Q: The site on this bacterial toxin has an aspartate set in a strand between a leucine and an isoleucine. What are the starting sequences?

Toxin target: MRFNWNNEKNEKLKKTRGISFEDIVIAAENGNILDILENKSKEYKNQVILAVKFKNYIYAVPTVITENEFFLKTIFPSRKLTAKYLN

Nanobody binder: QVQLQESGGGLVQAGGSLRLSCAASGSNIWQYIMGWYRQAPGKQRELVAHSRNPVDTNYADSVKGRFTISRDNAKNTVYLQMNSLKPEDTAVYYCNAEPKYVLEPRREYWGQGTQVTVSS

Modelled complex:
Amino acid sequence: MRFNWNNEKNEKLKKTRGISFEDIVIAAENGNILDILENKSKEYKNQVILAVKFKNYIYAVPTVITENEFFLKTIFPSRKLTAKYLN
Amino acid sequence: QVQLQESGGGLVQAGGSLRLSCAASGSNIWQYIMGWYRQAPGKQRELVAHSRNPVDTNYADSVKGRFTISRDNAKNTVYLQMNSLKPEDTAVYYCNAEPKYVLEPRREYWGQGTQVTVSS
Repeated sequence: MRFNWNNEKNEKLKKTRGISFEDIVIAAENGNILDILENKSKEYKNQVILAVKFKNYIYAVPTVITENEFFLKTIFPSRKLTAKYLN
Repeated sequence: QVQLQESGGGLVQAGGSLRLSCAASGSNIWQYIMGWYRQAPGKQRELVAHSRNPVDTNYADSVKGRFTISRDNAKNTVYLQMNSLKPEDTAVYYCNAEPKYVLEPRREYWGQGTQVTVSS
């Protein structure tokens, strides 16, 4: 399964949040994708959230799944998921 | 298209311990609900343990407090630690993988099984 993303969004994430989609790829290789969560919306059935460990936090990564691709939309820290998986 | 290979079964005395391993290949286990099932001669296959993720697990009542399911995502492997084994735990143990998301029709994947025999 391959990862893809919007390059302009990635540059903005690096500057504003100190994390990139490349960090998510590295996390996957190192066993730090801990879970895949279904989207509640029936309108977006192929959209999921990856729970990703990075620097002692859990990040939520909204993602569109196709047959052979994870398209990463954004990255934000999650206090709820951090409490669940790290505490 | 995940492939599952169990190992770690064998003969053990009652009160003993065994650790089963399920090595996955072809896909990553974080995409699946991982489980252990067992089947004794003349009985239906029954759930032993499920793991949805590293923290959400579920156990059959008959094994609670004695068995622990765990994951190592880096090794793409799931374990079943079996303690305080009893003769009634004798069965073939199977690893199972069930996809978490519904983009495709639901599909289960099974290993070939590993024999656990607990003697008196």

A: Each substitution is made in the template, the best nanobody so far, numbered sequentially along its chain. All structures and effects on binding are computed, not measured.

Q: I'm worried Val55Lys, Asp56Ser, Lys100Leu and Leu103His together might wreck binding. Should I be?

A: Yes, binding is predicted to worsen sharply, with no reliable pose. In the template, Asp56 and Lys100 form salt bridges with target Lys84 and Asp35, while Val55 and Leu103 provide packing. Both bridges are removed, but no single substitution can be blamed.

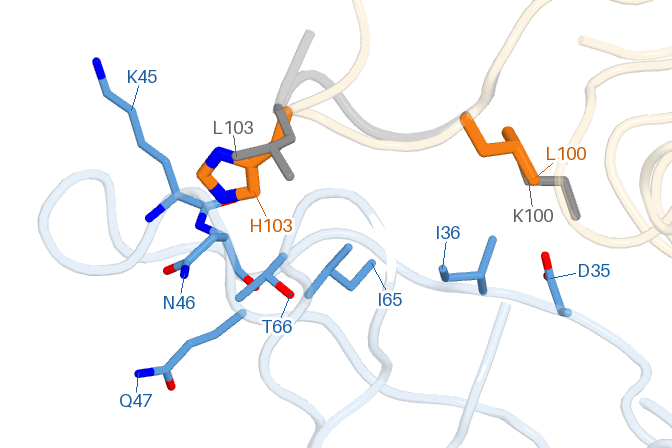
Leu103His and Lys100Leu overlaid on the template's pose near target Asp35, Ile36, Asn46 and Ile65, with old side chains gray, new ones orange and target residues blue. Throughout, dashed lines are the polar contacts of just the one model drawn; the text follows the consensus of the predictions, so the two can differ.

Q: How would Asn53Val change engagement with the target?

A: It greatly weakens predicted engagement. Asn53, in CDR2, hydrogen-bonds to target Asp35 and Tyr85. Valine's side chain cannot, which may be why the variant finds no convincing placement.

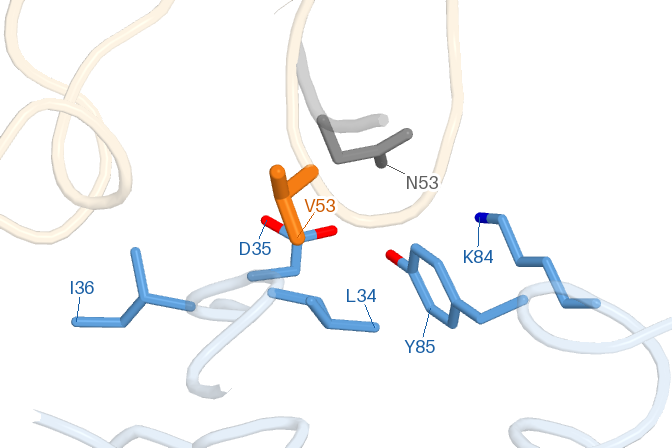
Asn53Val overlaid on the template's pose near target Asp35 and Tyr85.

Q: Verdict on Trp30Phe, Arg52Tyr, Asn53Arg and Leu103Tyr?

A: Strongly detrimental in the prediction, leaving the pose uncertain. In the template, CDR1's Trp30 rests on target Ile33, Ile36, Leu50 and Phe70, whereas Arg52 only grazes the toxin. Replacing Asn53 is a plausible culprit, but it is not isolated here.

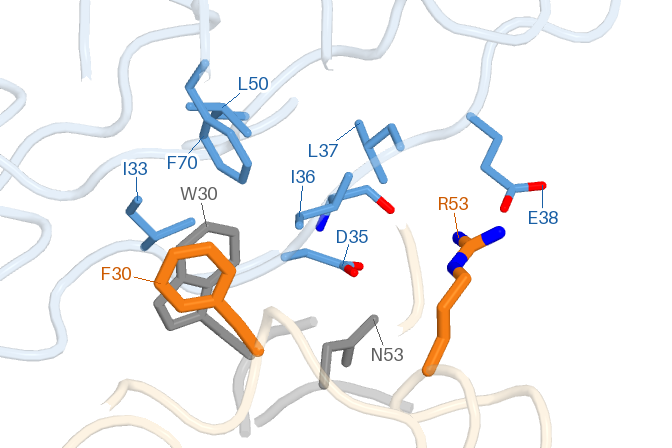
Trp30Phe and Asn53Arg with target Ile33, Asp35, Leu50 and Phe70.

Q: Does Asp56Asn reduce affinity?

A: Yes, predicted affinity falls steeply, and no dependable pose emerges. Asparagine keeps the size of CDR2's Asp56 but drops its charge, suggesting that the salt bridge to target Lys84 matters.

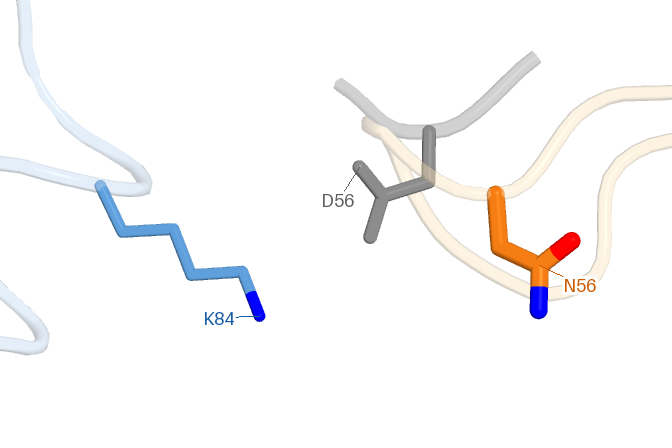
Asp56Asn with target Lys84.

Q: Is the variant with Ile33Val, Arg52Ile, Tyr101Glu and Glu104Pro worse than the template?

A: Yes, it is predicted to be far worse, with its placement unresolved. Of these binder residues, only CDR3's Tyr101 has substantial contacts, on target Ile36 and Ile65. Glutamate should suit that greasy surface poorly, though the other substitutions could contribute.

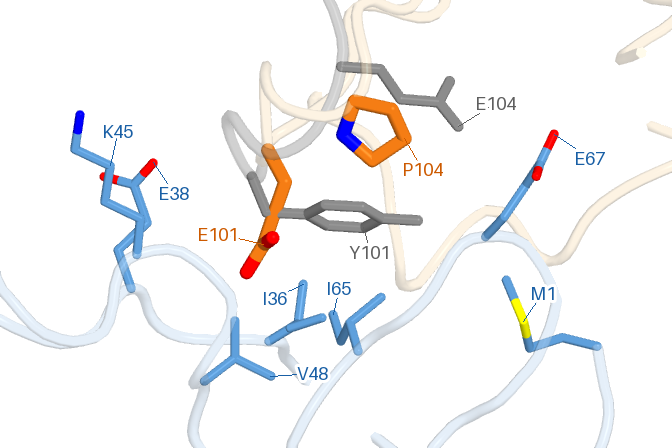
Tyr101Glu and Glu104Pro overlaid on the template's pose near target Ile36 and Ile65.

Q: Rate Gln31Leu: helps, hurts, or neutral?

A: It helps predicted binding and joins the template. In CDR1, glutamine only brushes target Ile36 and Phe70, while leucine packs against both. A nonpolar side chain probably covers this hydrophobic patch better.

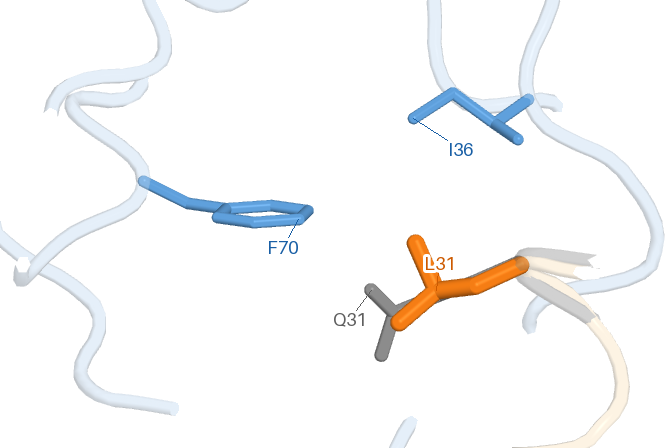
Gln31Leu with target Ile36 and Phe70.

Q: Should I worry that Val55Gly might wreck binding?

A: Yes, binding is expected to be much poorer, without a trustworthy pose. Val55 lies against target Lys84 and Tyr85. Glycine removes that packing and may also loosen CDR2.

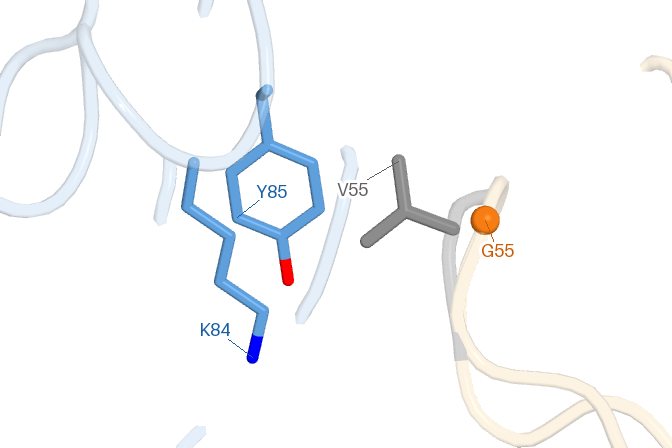
Val55Gly overlaid on the template's pose near target Lys84 and Tyr85.

Q: How would Asp56Glu change engagement?

A: It leaves predicted engagement about unchanged, so the template stays. Glutamate keeps the salt bridge and adds packing on target Lys84. However, it approaches the like charge of target Asp35, and binder Pro54 loses contact with target Tyr85. These effects may cancel.

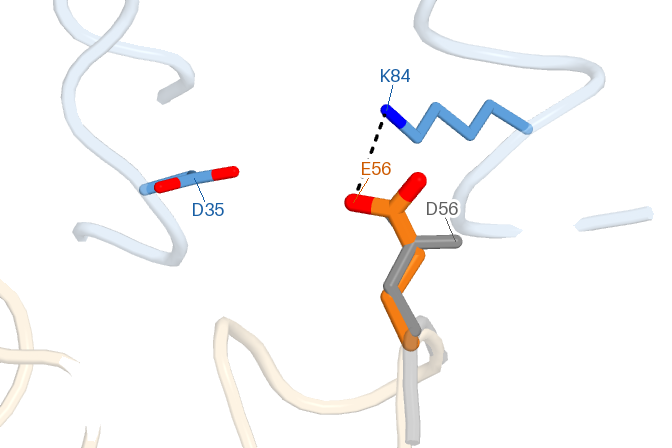
Asp56Glu with target Asp35 and Lys84.

Q: Verdict on Asn28Pro, Trp30Phe, Asp56Glu and Pro99Ala?

A: Beneficial in the prediction, and all four are carried forward. Pro28 reaches target Met1, where asparagine had no steady contact. Phe30 keeps target Ile33 and Phe70, trading Ile36 and Leu50 for Asp35. Glu56 retains the salt bridge, and position 99 still has no lasting contact. Framework Asn73 also gains a hydrogen bond to the backbone of target Gly31. The credit belongs to the group.

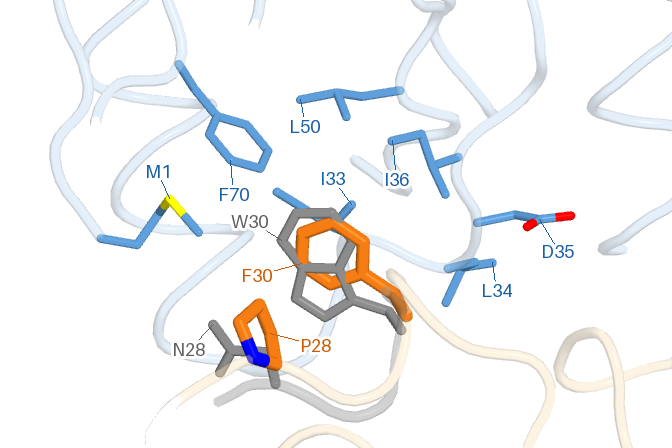
Trp30Phe and Asn28Pro with target Met1, Ile33, Asp35 and Phe70.

Q: Does Phe30Leu reduce affinity?

A: Yes, computed affinity drops a long way. Leucine keeps target Ile33 and picks up Ile36, but loses Asp35 and Phe70. Binder Tyr101 also shifts from target Ile65 toward Ile36 and Glu38. Being hydrophobic seems insufficient here, as tryptophan and phenylalanine both reach target Phe70 with a broad ring.

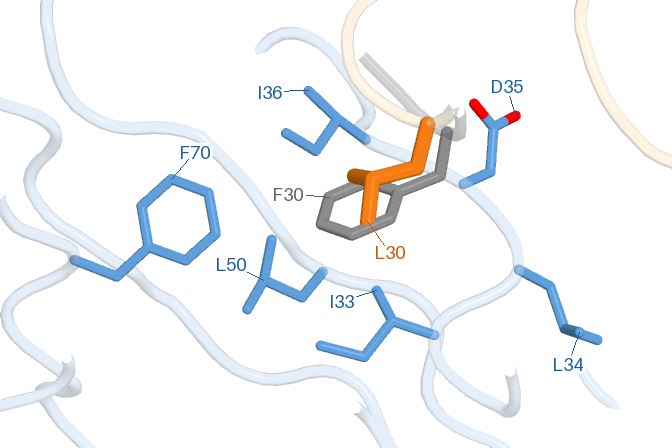
Phe30Leu with target Ile33, Asp35, Ile36 and Phe70.

Q: Is the variant with Pro28Ile and Asn53Gln worse than the template?

A: Yes, far worse by prediction, and no clear pose forms. The pair replaces the proline on target Met1 and lengthens the amide that bonds to target Asp35. Glutamine may overshoot its partner, but either substitution could be responsible.

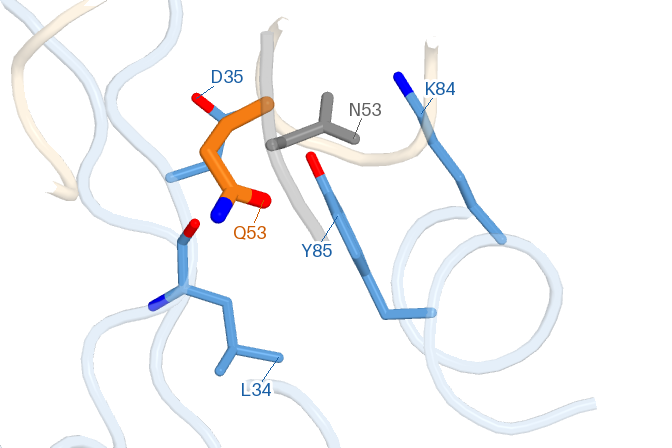
Asn53Gln overlaid on the template's pose near target Asp35 and Tyr85.

Q: Rate Val55Leu with Val102Ile: helps, hurts, or neutral?

A: Roughly neutral for predicted binding, so neither is kept. Leu55 packs on target Tyr85 as valine does, and CDR3's Ile102 firms up a glancing contact with target Lys45. Binder Asn53 loses its hydrogen bond to Tyr85. The extra bulk appears tolerated without net benefit.

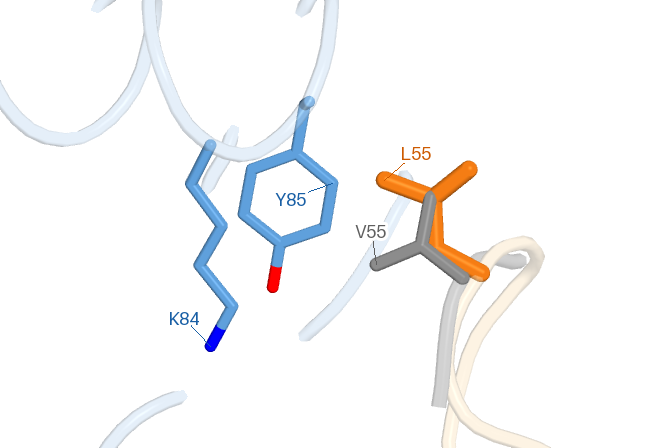
Val55Leu with target Lys84 and Tyr85.

Q: I'm worried Leu31Met with Arg52Ile might wreck binding. Should I be?

A: No, the pair should enhance it, and both enter the template. Met31 holds target Ile36 but gives up Phe70, and Ile52 loses arginine's faint touch on target Asp35. Binder Glu56 no longer crowds Asp35, which may ease repulsion, while Asn53 loses its hydrogen bond to target Tyr85. The contacts do not clearly explain the gain.

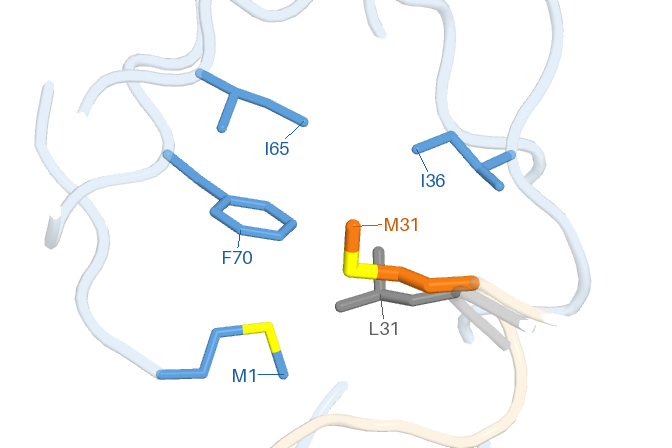
Leu31Met with target Ile36 and Phe70.

Q: How would Lys100Leu alone change engagement?

A: It weakens modelled engagement severely. Leucine still packs on target Ile36 from CDR3, but cannot form lysine's salt bridge with target Asp35. Binder Phe30 also loses Asp35, and Asn73 its hydrogen bond to target Gly31. The positive charge is probably what is missed.

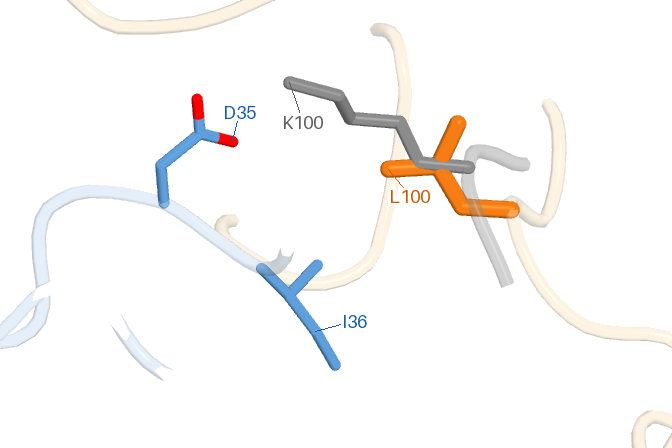
Lys100Leu with target Asp35 and Ile36.

Q: Verdict on Phe30Lys?

A: Highly detrimental by prediction, with no settled pose. Phe30 now sits against target Met1, Ile33, Asp35 and Phe70. Despite the nearby aspartate, a flexible, charged chain is probably a poor replacement for a ring on this mostly nonpolar surface.

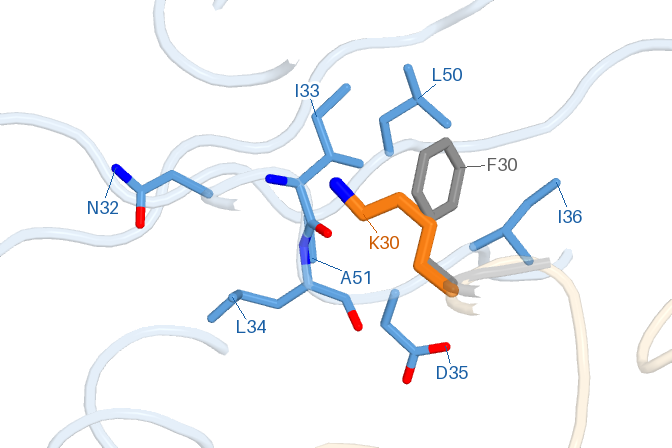
Phe30Lys overlaid on the template's pose near target Ile33, Asp35 and Leu50.

Q: Does Val102Met reduce affinity?

A: Yes, predicted affinity decreases. Valine packs against target Lys45 in this template, whereas methionine makes no steady contact. A compact, branched side chain may sit better here, consistent with isoleucine's earlier contact.

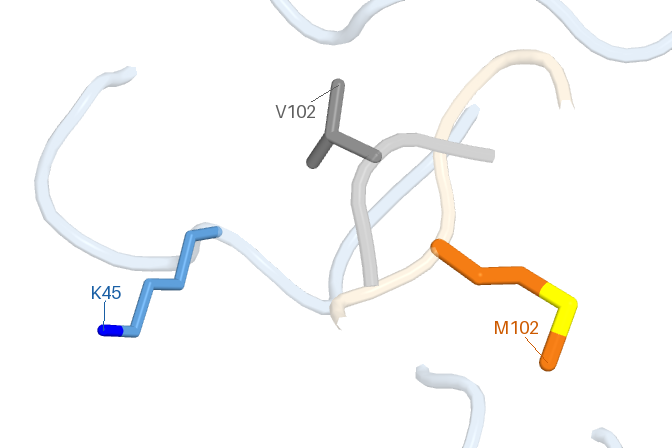
Val102Met with target Lys45.

Q: Is the variant with Phe30Arg, Asn53Trp, Glu56Gln and Val102Ser worse than the template?

A: Yes, it is predicted to be much worse and lacks a credible pose. It replaces the ring on target Phe70, the amide bonded to Asp35, the charge paired with Lys84 and the packing on Lys45. Their individual costs cannot be separated.

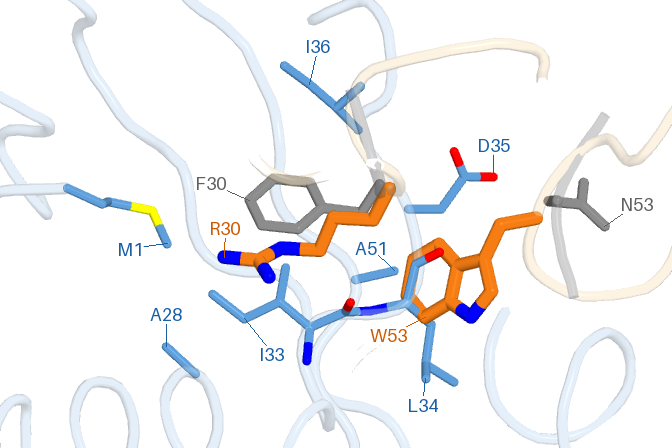
Phe30Arg and Asn53Trp overlaid on the template's pose near target Met1, Ile33 and Asp35.

Q: Which design comes out best?

A: The template from the Leu31Met and Arg52Ile step, with a confidently modelled interface and far better predicted binding than the start. It carries Asn28Pro, Trp30Phe, Gln31Met, Arg52Ile, Asp56Glu and Pro99Ala.

Final sequence: QVQLQESGGGLVQAGGSLRLSCAASGSPIFMYIMGWYRQAPGKQRELVAHSINPVETNYADSVKGRFTISRDNAKNTVYLQMNSLKPEDTAVYYCNAEAKYVLEPRREYWGQGTQVTVSS

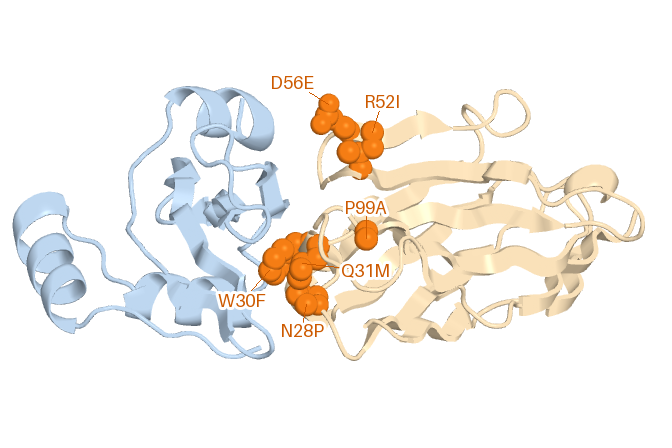
The final complex, with the target pale blue, the binder pale orange and side chains that differ from the start as orange spheres.

Q: What does this target want from a binder?

A: The predictions favor two partners for target Asp35: a hydrogen bond from binder Asn53 and a salt bridge from Lys100. Target Lys84 calls for an acid at binder position 56, either aspartate or glutamate.

Around these polar contacts, they favor an aromatic ring at binder position 30 against target Ile33 and Phe70, leucine or methionine at 31 against Ile36, and branched nonpolar side chains at 55 and 102 against Tyr85 and Lys45. Binder Pro28, Pro54, Asn73, Tyr101 and Leu103 complete the interface, though none is tested alone.

The changes to avoid, by these predictions, are neutralizing binder positions 56 or 100, replacing Asn53, swapping the ring at 30 for an aliphatic or charged chain, and placing glycine at 55 or methionine at 102.